The starting design is a 125-residue nanobody set against a largely helical patch of an acyl carrier protein from Saccharothrix. All structures and binding outcomes here are computed, not measured.

Target: MADDKRLAEDAEDLRELIADILELPVAEVTDDAHFIDELEVDSLSAMHIVINLEKRYGIKVTDEEFKAVDSFADVRELVAAKRGAGS

Starting nanobody: DVQLVESGGGLVQPGGSLRLSCAASGRTDGIDLTGWFRQAPGKAREFVVAILWDGTIHDAVSLEGRFTISRDNAKNTVYLQINSLRPEDTAVYYCASEVRSSSSSGRRRRYEYYWGQGTLVTVSS

Modelled complex:
Amino acid sequence: MADDKRLAEDAEDLRELIADILELPVAEVTDDAHFIDELEVDSLSAMHIVINLEKRYGIKVTDEEFKAVDSFADVRELVAAKRGAGS
Amino acid sequence: DVQLVESGGGLVQPGGSLRLSCAASGRTDGIDLTGWFRQAPGKAREFVVAILWDGTIHDAVSLEGRFTISRDNAKNTVYLQINSLRPEDTAVYYCASEVRSSSSSGRRRRYEYYWGQGTLVTVSS
Repeated sequence: MADDKRLAEDAEDLRELIADILELPVAEVTDDAHFIDELEVDSLSAMHIVINLEKRYGIKVTDEEFKAVDSFADVRELVAAKRGAGS
Repeated sequence: DVQLVESGGGLVQPGGSLRLSCAASGRTDGIDLTGWFRQAPGKAREFVVAILWDGTIHDAVSLEGRFTISRDNAKNTVYLQINSLRPEDTAVYYCASEVRSSSSSGRRRRYEYYWGQGTLVTVSS
């Protein structure tokens, strides 16, 4: 469906945004790579990600949601959940 | 080439208040984001609140407004007002800034990150 293709394109756009913020090659930001433990991301960069997500998608990320985000797959799931309420 | 120095920490009783300062020096005109983090003994560092250059504030929802950030651009200082202090607020509080690179060589690195040494807040009865 067109929605599935759009979601896949949005996810790869998101991966590129995250990689740019983290100053990492996009290929290193794999779905399961742990930002802090495996990619050695600065904690302020992680907060920069949250701020950019909130601005780009018009969403609010709670403390619990932020603490649960360890990898790109977690970011993708969070963004999809926050955007899935739209009509 | 930004230096951050935190001050204002100390020993306080539950229910008390403190104001922490984060004084920036050096190339401060490139600061894009300044934030406060804290780390309790044996725990991971956690986000508290941040302020962007345009005045936008982002705070940790679980702290329920007890932590207020403000900025004095003339003094290059960011403040953290902590009210209704609880024993679980005991931690070393760090400020950190994200600074845009001043390099003219393109995309070598867009942001640099600077952290202060921290200031200890102890809340005990």

Numbering runs sequentially along each chain, not by an antibody scheme. The binder's L33, F37, F47 and L52 cover a mostly hydrophobic strip of the target, formed by S43, L44, M47 and I51. Binder H58 hydrogen-bonds to target E54, and framework residues V61 and S62 to target D63. In CDR3, E98 meets target H48, while the stretch from R109 to Y113 reaches target D20, E23, D42, L44 and S45.

The first mutant changes E to V at position 98, in CDR3, and is predicted to be beneficial. The glutamate lay against target H48 and hydrogen-bonded to it, whereas the valine has no stable partner. The pose shifts: binder F37 gains target M47, binder S62 loses target D63, and binder Y113 loses target D42. These contacts do not explain the gain, though shedding a negative charge may suit this acidic target. The mutant becomes the current lead.

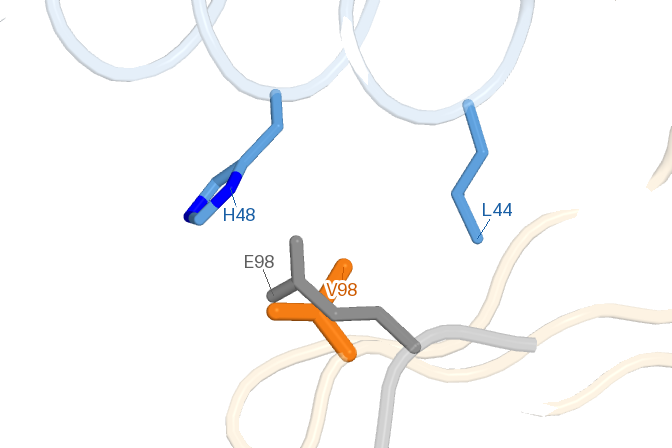
E to V at position 98 near target L44 and H48, with the old side chain gray, the new one orange and target residues blue. In every panel, a dashed line is a polar contact in that particular model; some don't hold up in repeat predictions, and the text doesn't count them.

Mutating L to A at position 52, in CDR2, is predicted to be neutral. In the shifted pose neither side chain keeps hold of the target, so there is probably little to lose. Binder R45 also comes near the like-charged target K60. The current lead stays.

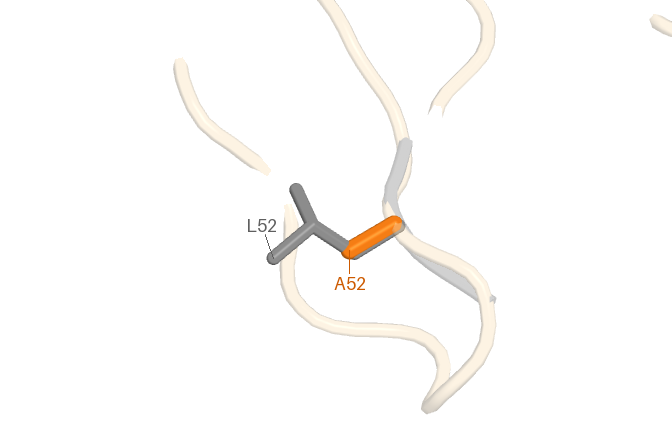
L to A at position 52, with the old binder overlaid on the new pose and no target residue close enough to draw.

V to Q at position 98 with R to L at position 110 is strongly disfavored by the calculation. Neither original CDR3 residue has a lasting contact in the current lead, and the mutant cannot be placed reliably on the target. Contacts therefore offer no explanation, and the pair is dropped.

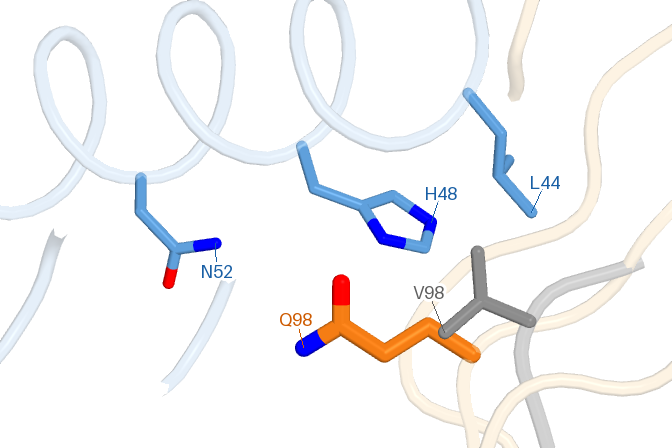
V to Q at position 98, with target L44, H48 and N52.

D to Y at position 32 with R to Y at position 109 ranks higher. Neither old residue engaged the target consistently. Now Y32, in CDR1, rests against target H48, while Y109, in CDR3, only grazes target E23. The pose moves again, and binder Y111 gains contact with target D20 and I21 and a backbone hydrogen bond to target E23. An aromatic ring is a plausible partner for histidine, but neither mutation can be credited alone. Both enter the current lead, in which binder L52 and V98 also now touch the target.

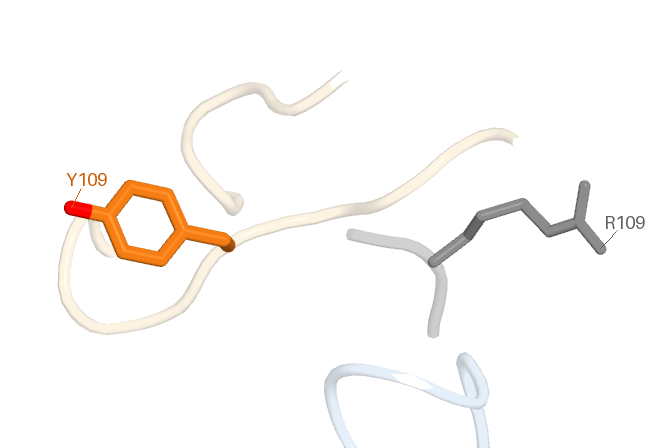
R to Y at position 109, with the old binder overlaid on the new pose and no target residue within drawing range.

L to Y at position 52 with Y to M at position 111 is predicted to be very damaging. Binder L52 lay against target I51 and K55, and binder Y111 spanned target D20, I21 and H48 while its backbone bonded to target E23. No dependable pose emerges for the mutant. Extra bulk at 52 or the missing ring at 111 could be responsible, and neither is kept.

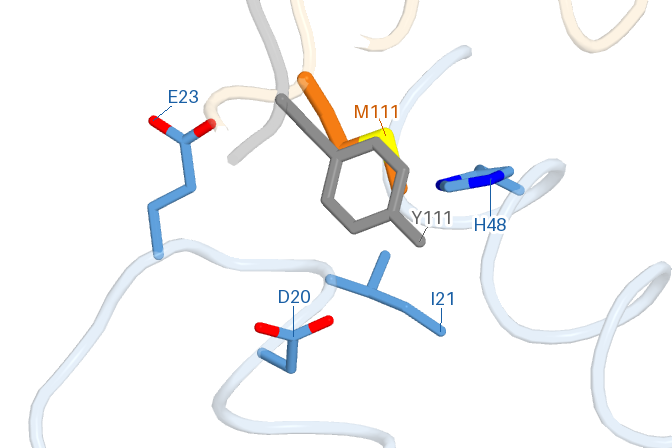
Y to M at position 111, with target D20, I21, E23 and H48.

The next mutant, H to Y at position 58 with Y to G at position 109, ranks far lower. In CDR2, the tyrosine touches target I51 and E54 but lacks the histidine's hydrogen bond to E54. Glycine gives up the light contact with target E23, and binder Y111 loses target D20. The missing bond or a more flexible CDR3 may account for the drop. The current lead is unchanged.

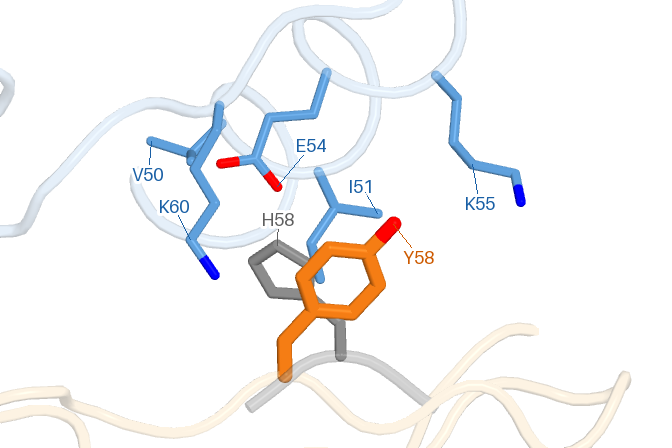
H to Y at position 58, with target V50, I51, E54, K55 and K60.

R to F at position 108, in CDR3, is predicted to diminish binding. Both side chains only skim target D20, and binder W53 gains contact with target K55, so the contacts say little about the loss. A positive charge may simply suit this acidic neighborhood better than an exposed ring. The arginine stays.

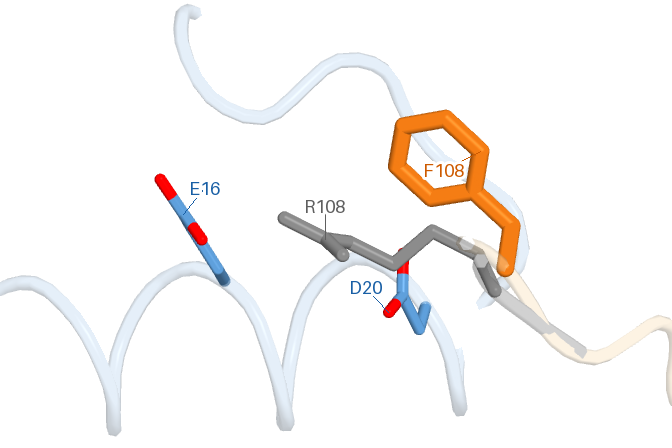
R to F at position 108, with target E16 and D20.

Combining L to Q at position 52 with V to S at position 98 is predicted to be highly deleterious. The glutamine keeps target I51 but loses K55, and the serine only brushes target L44 and H48, where valine sat snugly. Binder L33 picks up target I51, evidently without compensating. Both mutations put polar groups against largely nonpolar surface, a likely cost, and both are discarded.

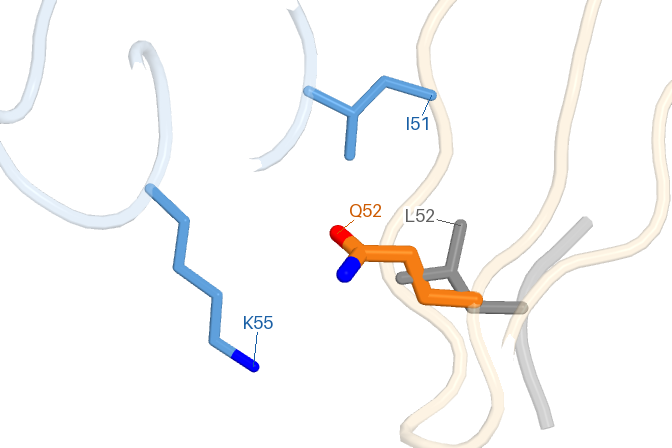
L to Q at position 52, with target I51 and K55.

H to K at position 58 with S to P at position 102 is predicted to be advantageous. The histidine touched target I51 and hydrogen-bonded to target E54. The lysine lies along target V50 and E54, forms a salt bridge with E54 and hydrogen-bonds to the backbone of target V61. The binder's own V61 gains target T62 and a backbone hydrogen bond to target D63. Position 102 has no steady contact before or after. Lysine's reach and charge offer a natural explanation, though proline could help by stiffening CDR3. The current lead takes both.

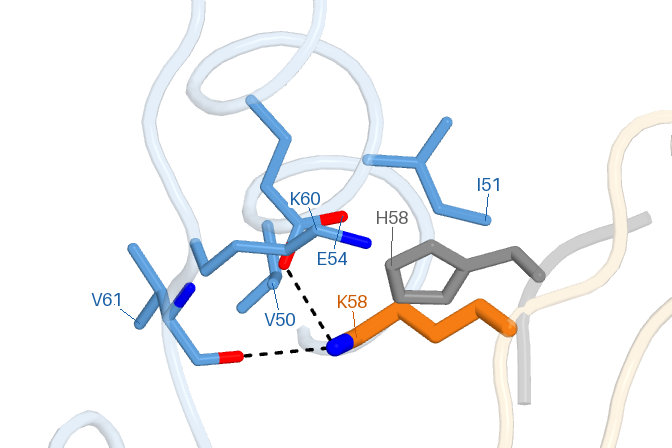
H to K at position 58, with target V50, I51, E54, K60 and V61.

The calculation heavily disfavors K to Y at position 58 with V to E at position 98. The mutant has no trustworthy pose. It removes the lysine that pairs with target E54 and puts a charge where valine met target L44 and H48, so either mutation could be at fault. The current lead stands.

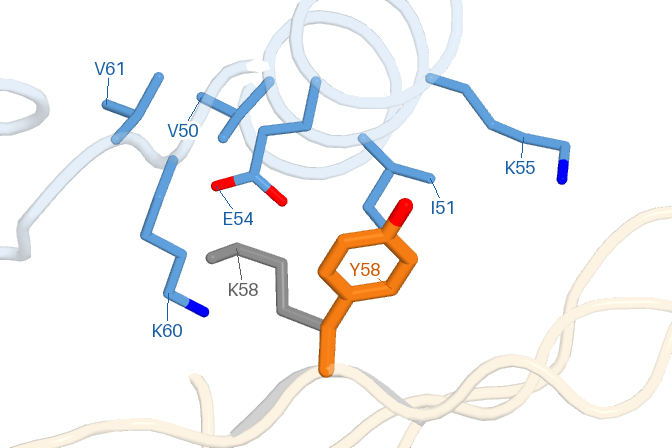
K to Y at position 58, with target V50, I51, E54, K55, K60 and V61.

Y to D at position 32 with V to A at position 98 ranks much lower. Both positions leave target H48, and 98 also leaves target L44. In a shifted pose, the aspartate hydrogen-bonds to target S43 and the alanine just reaches it. Binder V61 loses target T62 and D63, and binder R107 loses its salt bridge to target D20. The smaller side chains seem unable to keep the binder seated, and the pair is set aside.

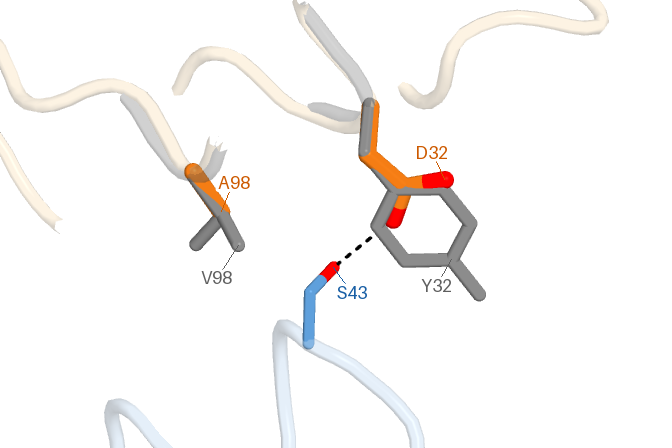
Y to D at position 32 and V to A at position 98, with target S43 and the old binder overlaid on the new pose.

L to W at position 33 with Y to L at position 113 is predicted to diminish binding sharply. Binder L33 touched target H48, while binder Y113 covered target L44 and S45 and hydrogen-bonded to target H48 and the I21 backbone. The mutant docks differently, with W33 on target S43, L44 and M47, and L113 on target M47 and F66. These new contacts apparently do not replace the old network, and neither mutation is retained.

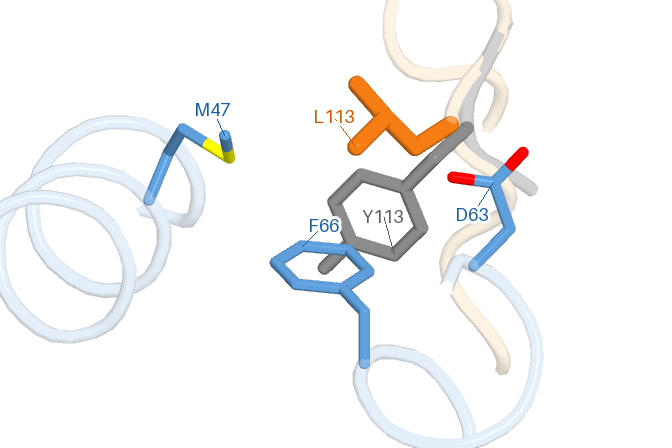
Y to L at position 113, with target M47, D63 and F66 and the old binder overlaid on the new pose.

Y to F at position 111 with Y to F at position 113 is predicted to be severely damaging. F111 preserves the tyrosine's contacts. F113 rests on target I21, L44 and S45 but no longer hydrogen-bonds to H48 or the I21 backbone, and binder V61 loses target T62. This points to the hydroxyl of Y113, although the two mutations are not tested separately. Both tyrosines stay.

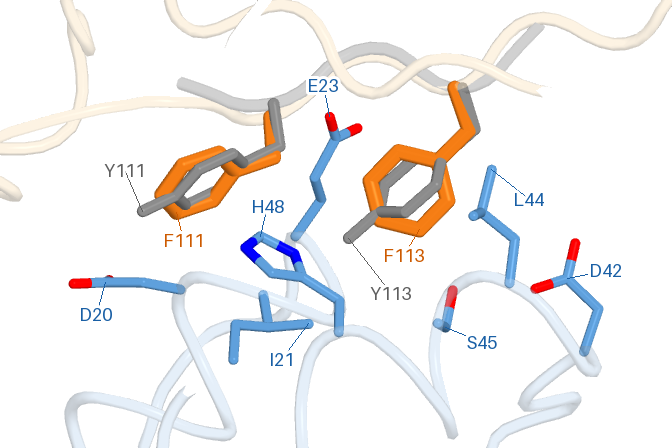
Y to F at positions 111 and 113, with target D20, I21, E23, D42, L44, S45 and H48.

T to D at position 56, in CDR2, is predicted to be tolerated, with no clear gain. A glancing contact with target K55 becomes a salt bridge, while binder V61 loses its backbone bond to target D63. The effects may cancel, or the bridge may add little because binder D54 already pairs with that lysine. The threonine remains.

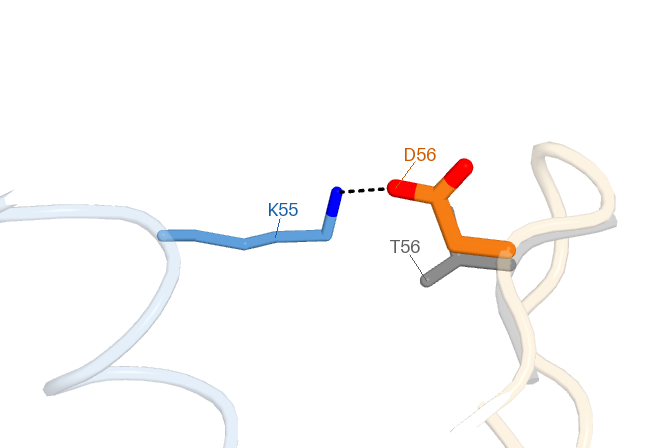
T to D at position 56, with target K55.

Changing D to V at position 54, also in CDR2, ranks far lower. The aspartate's salt bridge to target K55 disappears, and valine finds no partner. Binder V61 loses target T62 and D63, and binder R107 loses its bridge to target D20. Such distant losses from one mutation suggest that the aspartate helps steady the whole interface. It is kept.

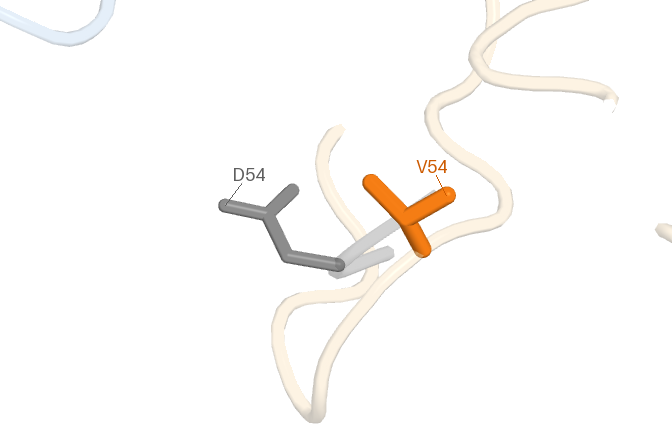
D to V at position 54, with the old binder overlaid on the new pose and no target residue near enough to show.

Y to V at position 32 with L to G at position 33 is strongly disfavored by the calculation. Both CDR1 residues lay against target H48, and their replacements merely graze target S43. As the pose shifts, binder R107 loses target D20 and E23, and binder V61 loses target T62. CDR1 probably needs bulk to cover the histidine, so the current lead holds.

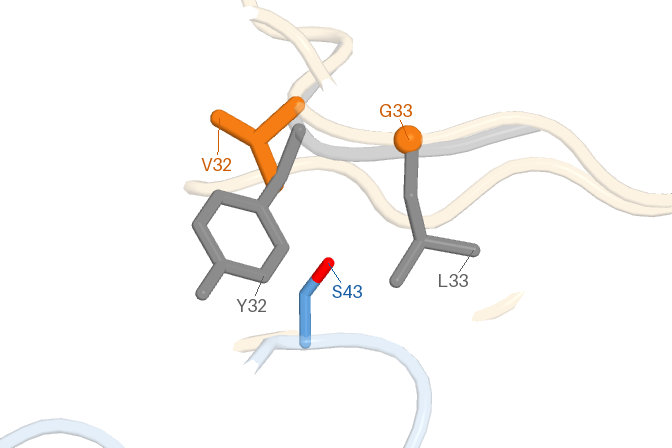
Y to V at position 32 and L to G at position 33, with target S43 and the old binder overlaid on the new pose.

V to E at position 98, on its own, is predicted to be highly deleterious. The glutamate keeps target L44 and H48 and adds a hydrogen bond to H48, and binder L33 gains target L44. However, binder Y113 loses its own bond to H48, and binder R107 loses target E23 and the L24 backbone. The carboxylate may compete with Y113 for the histidine, and burying it beside a leucine is probably costly. Valine stays.

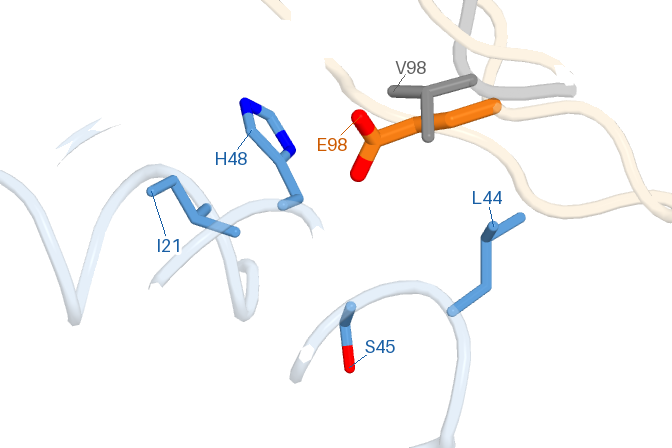
V to E at position 98, with target I21, L44, S45 and H48.

The best design overall carries D to Y at position 32, H to K at position 58, E to V at position 98, S to P at position 102 and R to Y at position 109. It ranks far above the start, with a moderately confident predicted interface.

Final nanobody: DVQLVESGGGLVQPGGSLRLSCAASGRTDGIYLTGWFRQAPGKAREFVVAILWDGTIKDAVSLEGRFTISRDNAKNTVYLQINSLRPEDTAVYYCASVVRSPSSSGRRYRYEYYWGQGTLVTVSS

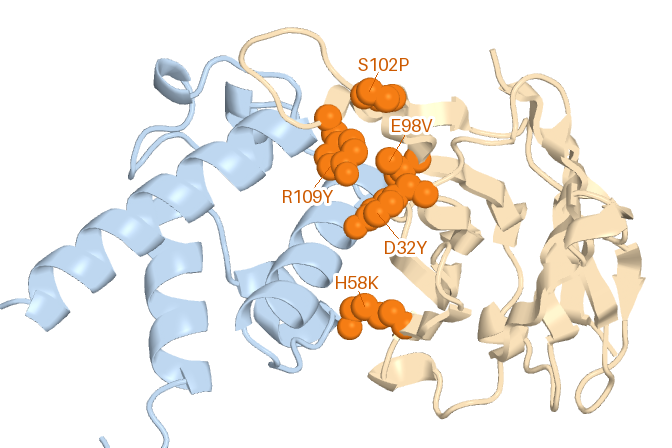
The final complex, with the target pale blue, the binder pale orange and side chains that differ from the start as orange spheres.

The predictions favor a binder that covers target L44, M47 and H48 with nonpolar and aromatic side chains. Binder Y32 and L33 meet H48, binder F37, A96 and W115 meet L44, binder F47 meets M47, and a compact valine at 98 bridges L44 and H48. Alongside these, the calculations favor a ring at 111 over target D20 and I21, and a tyrosine at 113 that hydrogen-bonds to target H48 and the I21 backbone.

Around this core, they favor complementary charges: binder D54 for target K55, binder K58 for target E54, and arginines at 107, 108 and 110 near target D20 and E23. They disfavor glutamate at 98, valine at 54 and phenylalanine at 108. On the weaker evidence of paired mutations, they also argue against shrinking 32 and 33, placing tyrosine at 58 or removing the hydroxyl at 113. An added hydrogen bond or salt bridge need not improve predicted binding, especially when existing contacts are lost with it.